# Side-chain preferences of an antibody Fv against nitrogen regulatory protein P-II

The target, bacterial nitrogen regulatory protein P-II, has the sequence: MYLLIAVINNEQVLEDLVTGWIDMGITEATVAETTDLLQLISNNIPIFAGFRTMTTGGSTHNKTIFTAVEDKELLEKATGFIQSLFRQTGKPSQGFYFVVPLVDKGALGLEAL

The starting Fv has the sequences: VH: EVQLLESGGGLVQPGGSLRLSCAASGFTISGNSMSWVRQAPGKGLEWVSAISLLGGRTYYADSVKGRFTISRDNSKNTLYLQMNSLRAEDTAVYYCAKGFFYLGYWGQGTLVTVSS VL: DIQMTQSPSSLSASVGDRVTITCRASQSVDGFLNWYQQKPGKAPKLLIYAASFLQSGVPSRFSGSGSGTDFTLTISSLQPEDFATYYCQQTYPRSKYTFGQGTKVEIK

Predicted complex (target, then binder):
């Protein structure tokens, strides 16, 4: 099992990513609103506000998406899809991803429905 | 198992209208992208329209934009294609399919014939 | 628009033959390429997605390769049930999706 974590700086890429992952059967992903360190600095120190505009195009947040992926073949599809989406933008610094070995996972809540 | 069943095809005169239906079973249309693809007799495949779960967006090929409308009814688990101002070149078998980037499951199709 | 050109338009082959079908895009579609099989009077069936990944339930004699503009579908040992028309499709993000014209595989 693997945990795939993708940090996405482009809302259009995020929409395409979710669409393609659903098409391939990845349906249990979680999305969080996140802020990187440089963006945090520029938000809280006015002298650096212009720096944020140059680095993120004025965006105050990015999105981080988390999904567990059971096998390596599906992982390769999921990460290959991310890479292809970012390549077609032609822009640098649009995001990044991590892959982490996942020891265990569990569902929380009422399961007897 | 995923199943898709198209209906509503038939013979119609140029300038007429038809509404195609695609009844889905084995999954919910809500939470999935859905597409229409057509095939003229003896010809290849042509993508027609899609509806995305994200933002409720709809997409159309240039050949049908302004004339065709894709929609769905989640309570009936059914996809629709409203076809207006029909032309002879719209004559085709119309397939519904589950997906947007990858069309993993297809219906058997319904024939639309536009002829005087 | 991105044009997809398949070669050959048709071929004749015998059971057990290795069959290769190519698909060329007029501009890069990266890995956003699918392959479908269609038998007469039937709906298309997805074989390969994202250029090289085998759809569930598709026999391993089918394989796909390529990226960018040049793609290949290979049937390693043709079986009687493989006589059909094969279509490639590009789904490059934000493009208008297009299919190749088809390749008919016939029994020799």
């Amino acid at each position: 099992m693997y945990l795939l974590i993708a940090v996405i700086n482009n809302e259009q890429v995020l929409e395409d990513l979710v669409t393609g992952w659903i098409d391939m059967g990845i349906t249990e992903a979680t999305v969080a609103e996140t802020t990187d360190l440089l963006q945090l600095i520029s938000n809280n120190i006015p002298i650096f506000a212009g720096f944020r505009t140059m680095t993120t195009g004025g965006s105050t947040h990015n999105k981080t998406i988390f999904t567990a992926v059971e096998d390596k073949e599906l992982l390769e599809k999921a990460t290959g899809f991310i890479q292809s989406l970012f390549r077609q933008t032609g822009k640098p610094s649009q995001g990044f991803y991590f892959v982490v070995p996942l020891v265990d996972k569990g569902a929380l809540g009422l399961e007897a429905l | 198992e995923v199943q898709l069943l198209e209906s509503g095809g038939g013979l119609v005169q140029p300038g007429g209208s038809l509404r195609l239906s695609c009844a889905a079973s084995g999954f919910t249309i809500s939470g999935n992208s859905m597409s229409w693809v057509r095939q003229a007799p003896g010809k290849g495949l042509e993508w027609v329209s899609a509806i995305s779960l994200l933002g409720g967006r709809t997409y159309y090929a240039d050949s049908v934009k302004g004339r065709f409308t894709i929609s769905r009814d989640n309570s009936k688990n059914t996809l629709y294609l409203q076809m207006n101002s029909l032309r002879a070149e719209d004559t085709a078998v119309y397939y519904c399919a589950k997906g947007f980037f990858y069309l993993g499951y297809w219906g058997q199709g319904t024939l639309v014939t536009v002829s005087s | 628009d991105i044009q997809m050109t398949q070669s050959p338009s048709s071929l004749s082959a015998s059971v057990g033959d290795r069959v290769t079908i190519t698909c060329r895009a007029s501009q890069s579609v990266d890995g956003f390429l699918n392959w479908y099989q269609q038998k007469p009077g039937k709906a298309p069936k997805l074989l390969i997605y994202a250029a090289s990944f085998l759809q569930s339930g598709v026999p391993s004699r089918f394989s796909g390769s390529g990226s960018g503009t040049d793609f290949t579908l290979t049937i390693s040992s043709l079986q009687p049930e493989d006589f059909a028309t094969y279509y490639c499709q590009q789904t490059y993000p934000r493009s208008k999706y297009t299919f190749g014209q088809g390749t008919k595989v016939e029994i020799k």

The site spans two helical stretches of the target, Gln12 to Met24 and Glu73 to Gln88. The heavy chain mainly covers the first and the light chain the second, with heavy CDR-H3 reaching both. Numbering is sequential along each chain; binder residues are marked heavy or light, and unmarked residues belong to the target.

All structures and binding effects here are a prediction model's estimates, not measurements. Each trial alters the template, the best design up to that point.

## The rim and the CDR-H3 centre

In trial 1, heavy L54V/light G31H increases the binder's predicted affinity. Neither original residue makes steady contact, whereas heavy Val54 in CDR-H2 packs against Glu15 and Val18, and light His31 in CDR-L1 grazes Ser84 and Arg87. Either added contact could account for the gain, and both swaps enter the template.

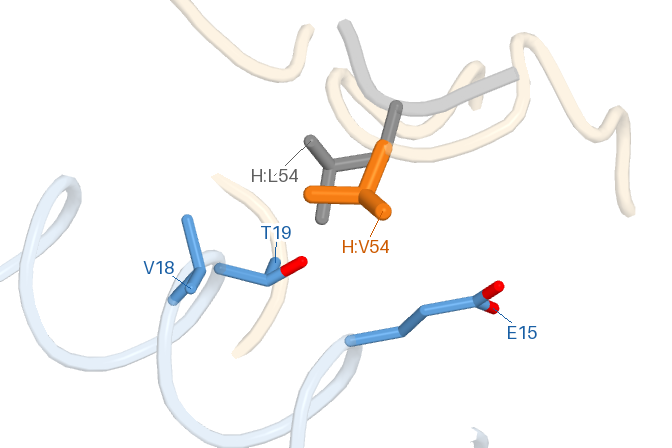
Heavy L54V beside Glu15, Val18 and Thr19, with the old side chain gray, the new one orange and target residues blue. These views use one predicted model apiece and draw its polar contacts as dashes; only those that persist from model to model count as bonds in the text.

If heavy F101L/Y102H were made, as in trial 2, binding would probably be severely compromised. In the template, heavy Phe101 lies against Asp16, Thr19, Gly20 and Phe81, heavy Tyr102 against Asp23, Met24 and Phe81, and both backbones hydrogen-bond to Asp23. The variant has no reliable pose, suggesting that smaller side chains cannot replace both rings at once.

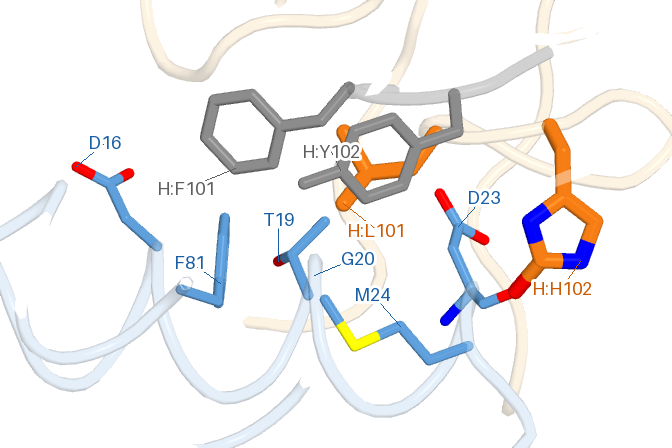
Heavy F101L/Y102H with Asp16, Thr19, Gly20, Asp23, Met24 and Phe81.

If the binder takes on heavy F101H/light F32T in trial 3, its engagement will likely be greatly impaired. Light Phe32 in CDR-L1 normally covers Phe81, Ser84 and Leu85, so two hydrophobic neighbours of Phe81 become smaller and more polar together. Again the model cannot place the binder with confidence.

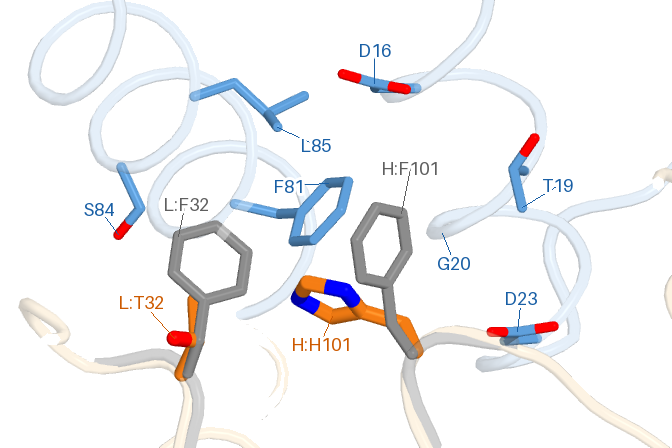
Heavy F101H/light F32T laid onto the template's pose, with Asp16, Thr19, Gly20, Asp23, Phe81, Ser84 and Leu85.

With heavy Y102F/light F32Y, trial 4 is expected to bind far worse. Heavy Phe102 keeps the tyrosine's contacts and adds Gly20, while light Tyr32 keeps Phe81 and Leu85 but loses Ser84. The pose shifts, heavy Phe101 leaves Gly20, and light Asp30 leaves Ser84. One hydroxyl is removed and another added, and this trial alone cannot separate their effects.

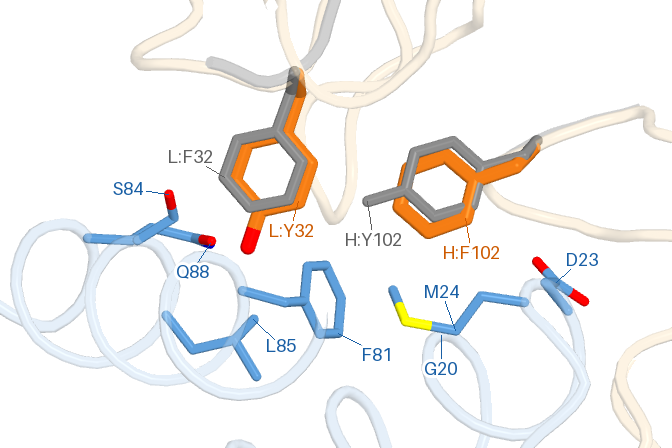
Heavy Y102F/light F32Y with Gly20, Asp23, Met24, Phe81, Ser84, Leu85 and Gln88.

## CDR-H2 and the light-chain flank

By the model's reckoning, heavy L53F/light L54F in trial 5 binds about as well as the template. Heavy Phe53 adds Val18 to the leucine's contact with Ile22. In CDR-L2, light Phe54 forms a backbone hydrogen bond to Lys77, which the leucine only brushes. The extra contacts bring no evident benefit, and neither swap is kept.

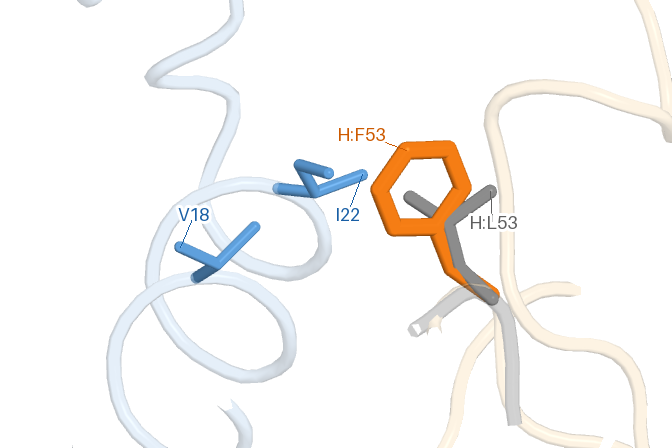
Heavy L53F beside Val18 and Ile22.

In trial 6, heavy R57K/light H31G decreases predicted affinity. Heavy Lys57 in CDR-H2 retains the arginine's salt bridge to Glu15. Light Gly31 gives up the histidine's slight contacts, and light Asp30 loses Ser84, although CDR-L2 gains contacts with Glu76 and Lys77. The cost may lie in a looser CDR-L1 or in lysine's more limited hydrogen bonding.

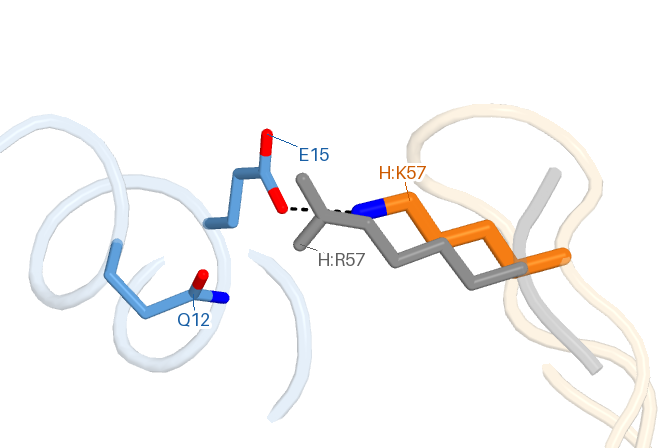
Heavy R57K beside Gln12 and Glu15.

If light D30N were made alone, as in trial 7, binding would probably be compromised. Light Asp30 hydrogen-bonds to Ser84 and forms a salt bridge with Arg87; asparagine only skims these residues and Gln88. Since the two side chains are nearly the same size, the negative charge appears to be what matters.

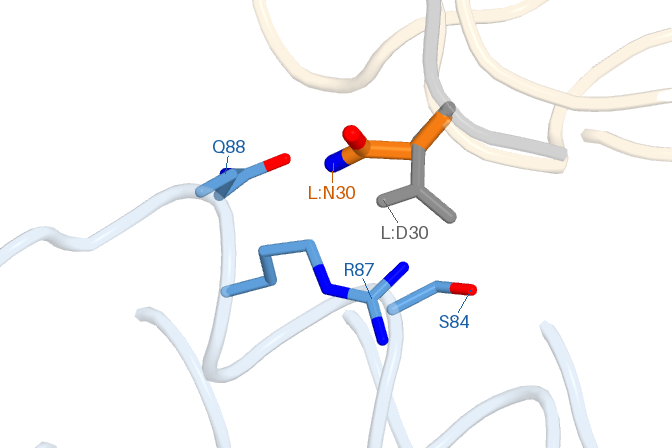
Light D30N beside Ser84, Arg87 and Gln88.

If the binder takes on heavy F101H/light Y92H in trial 8, its engagement will likely be severely impaired. Histidines replace both the central phenylalanine and the CDR-L3 tyrosine that rests on Gln88, and no dependable pose emerges. Heavy F101H is shared with trial 3, which casts suspicion on it without isolating it.

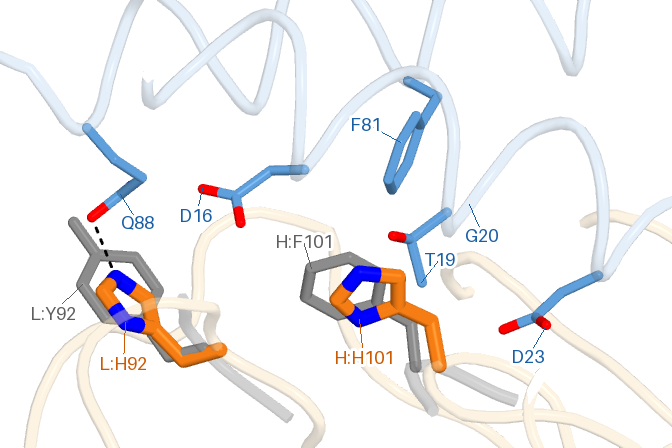
Heavy F101H/light Y92H with Asp16, Thr19, Gly20, Asp23, Phe81 and Gln88.

With heavy S52G/light Y49H, trial 9 is expected to bind about equally well. Heavy Ser52 in CDR-H2 has only a marginal contact with Thr19 to lose, and light His49, a framework residue, reproduces the tyrosine's packing and hydrogen bond with Lys77. Gains and losses elsewhere, several involving heavy Tyr102, seem to cancel. The template is unchanged.

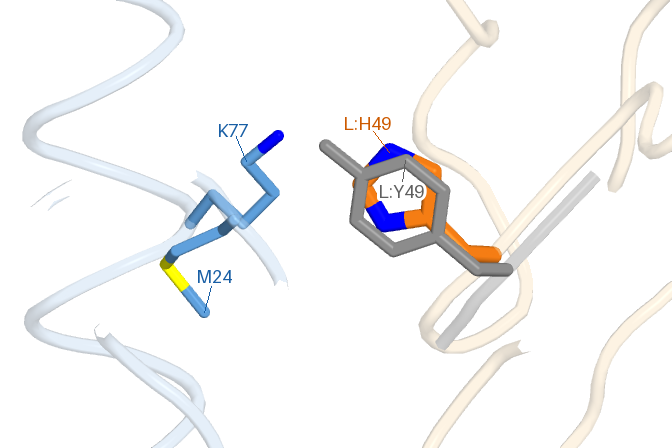
Light Y49H beside Met24 and Lys77.

## The aromatic side chains of CDR-H3 and CDR-L2

By the model's reckoning, heavy Y102F alone, in trial 10, makes a stronger binder than the template. The ring keeps Asp23, Met24 and Phe81 and adds Gly20, and the backbone bond to Asp23 persists. Light Leu54 also gains a backbone bond to Lys77. A ring without a hydroxyl plausibly suits this largely nonpolar patch, and the swap is carried forward.

Heavy Phe101 loses Gly20 and light Asp30 loses Ser84, just as in trial 4, so those losses do not explain that earlier result. The comparison points instead to light F32Y, whose hydroxyl may be hard to accommodate near Phe81 and Leu85.

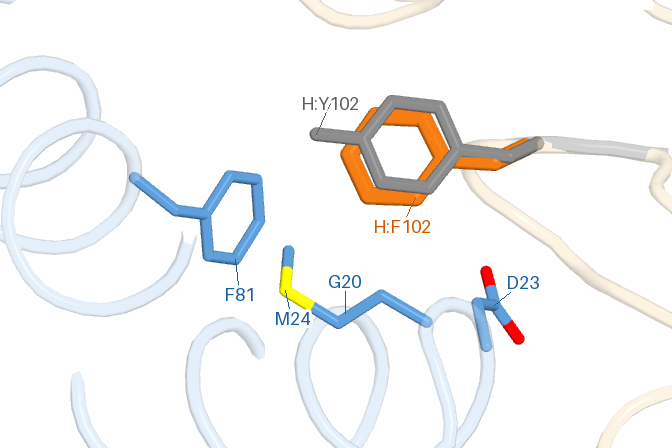
Heavy Y102F beside Gly20, Asp23, Met24 and Phe81.

In trial 11, heavy L53F/light F53W does not appreciably alter predicted affinity. Heavy Phe53 again reaches Val18, and light Trp53 in CDR-L2 extends from Lys77 to Gly80 and Phe81. Heavy Phe101 regains Gly20, while light Asp30 packs less against Arg87. The added bulk seems tolerated but unrewarded, and is not kept.

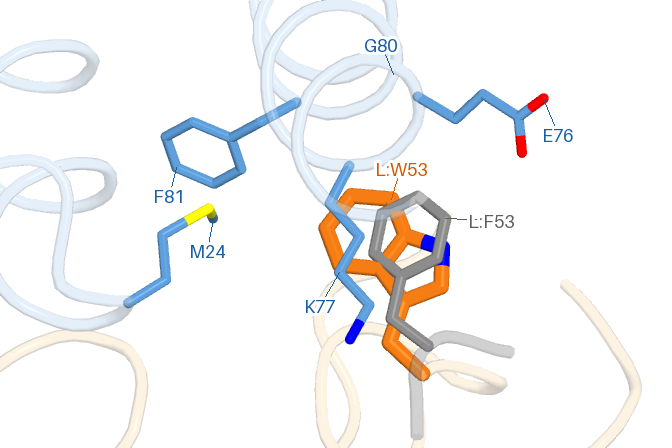
Light F53W with Met24, Glu76, Lys77, Gly80 and Phe81.

If heavy F101H were made alone, as in trial 12, binding would probably be compromised. Histidine keeps Thr19 and the backbone bond to Asp23 and touches Gly20, but loses Asp16 and Phe81. The smaller, polar ring apparently cannot span the two helices. The penalty is milder than in trials 3 and 8, which differ in both their second swaps and their template.

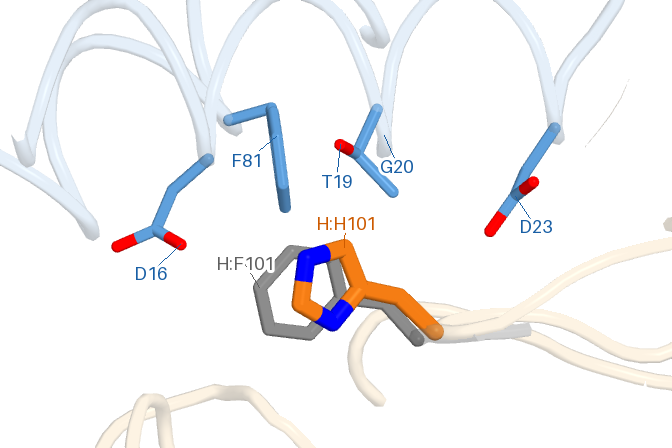
Heavy F101H with Asp16, Thr19, Gly20, Asp23 and Phe81.

If the binder takes on heavy F100I/light F53L in trial 13, its engagement will likely be impaired. Heavy Ile100 preserves the packing on Thr19 and the backbone bond to Asp23, but light Leu53 only grazes Glu76 and Lys77, where phenylalanine rests on the lysine. Light Tyr49 also loses Met24, and light Leu54 its bond to Lys77. A new salt bridge from light Arg94 to Glu15 does not compensate. Weaker packing around Lys77 is a plausible cause, though either swap could contribute.

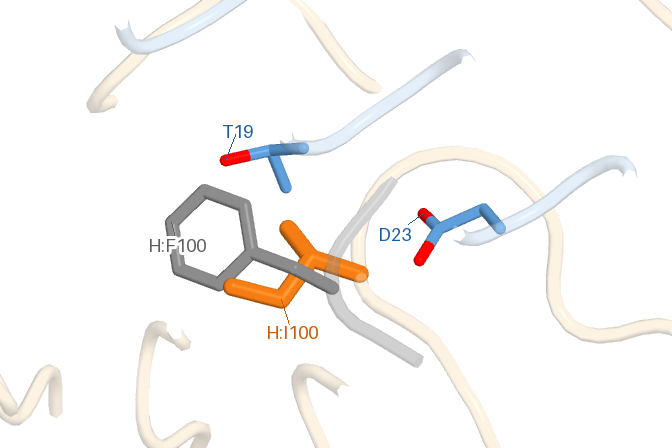
Heavy F100I beside Thr19 and Asp23.

## Around Ile22, Lys77 and the charged edges

With heavy L53V/light Y49G, trial 14 is expected to bind better. Heavy Val53 still packs on Ile22, while light Gly49 gives up the tyrosine's contacts with Met24 and Lys77. Heavy Phe102 now reaches Lys77 instead of Gly20, and light Asp30 regains Ser84, though it packs less on Arg87 and light Leu54 loses its bond to Lys77. Removing the tyrosine may let CDR-H3 settle toward Lys77, but neither swap is tested alone. Both join the template.

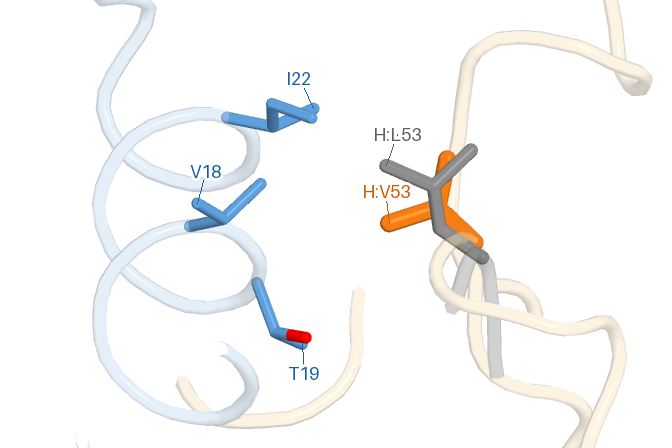
Heavy L53V beside Val18, Thr19 and Ile22.

By the model's reckoning, light H31L/R94Y in trial 15 is a far weaker binder than the template. Light His31 by now hydrogen-bonds to Arg87, which a leucine side chain cannot do. In CDR-L3, light Tyr94 keeps the arginine's packing on Gln12 but loses its salt bridge to Asp16. Removing polar links at both edges of the site probably explains the drop.

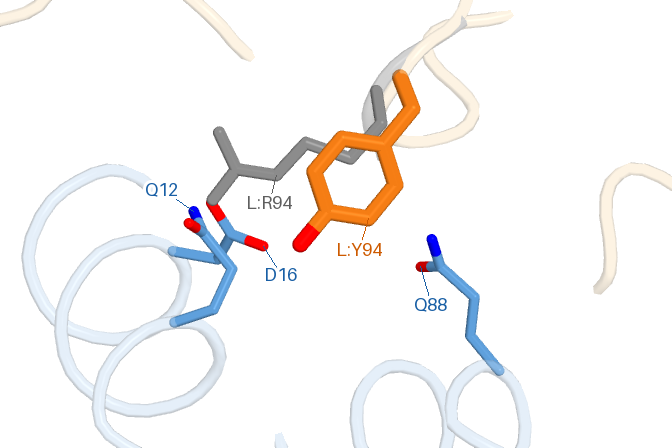
Light R94Y beside Gln12, Asp16 and Gln88.

In trial 16, heavy F102M decreases predicted affinity. The backbone bond to Asp23 survives, but all the packing against Asp23, Met24, Lys77 and Phe81 disappears. Methionine is also hydrophobic, so the position seems to require the breadth and rigidity of a ring.

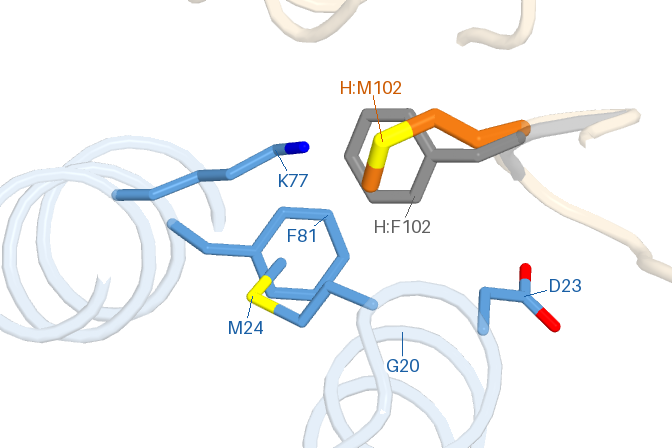
Heavy F102M with Gly20, Asp23, Met24, Lys77 and Phe81.

## What the site asks of a binder

The best design is that of trial 14, carrying heavy L53V/L54V/Y102F and light G31H/Y49G. Its interface is confidently modelled, and it is predicted to bind far better than the starting Fv.

Its sequences are: VH: EVQLLESGGGLVQPGGSLRLSCAASGFTISGNSMSWVRQAPGKGLEWVSAISVVGGRTYYADSVKGRFTISRDNSKNTLYLQMNSLRAEDTAVYYCAKGFFFLGYWGQGTLVTVSS VL: DIQMTQSPSSLSASVGDRVTITCRASQSVDHFLNWYQQKPGKAPKLLIGAASFLQSGVPSRFSGSGSGTDFTLTISSLQPEDFATYYCQQTYPRSKYTFGQGTKVEIK

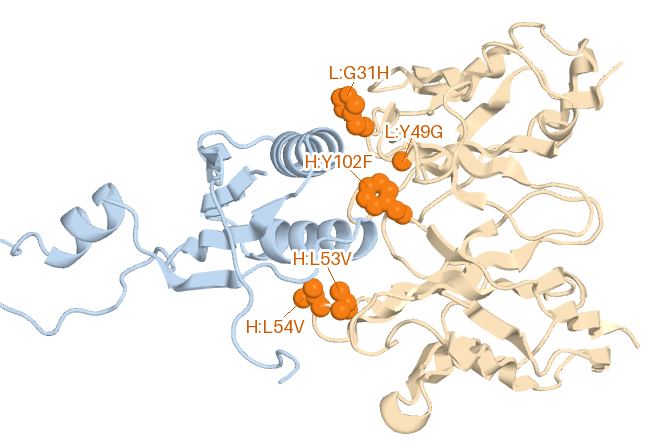
The whole final complex, with the target pale blue, the binder pale orange and side chains that differ from the start as orange spheres.

The predictions favor an aromatic centre, with heavy Phe101, heavy Phe102 and light Phe32 around Phe81, and the backbone of heavy residues 100 to 102 hydrogen-bonded to Asp23. At the edges they favor complementary charge, most clearly light Asp30 against Arg87. Paired swaps also support keeping light Arg94 against Asp16, heavy Arg57 against Glu15, light His31 near Arg87 and rings at heavy 100 and light 53. Small side chains suffice elsewhere: valine at heavy 53 and 54 beside Ile22 and Val18, and glycine at light 49.

The predictions argue against histidine at heavy 101, methionine at heavy 102, a hydroxyl on the ring at light 32 or heavy 102, and loss of the charge at light 30. Larger rings at the periphery add contacts without evident predicted gain.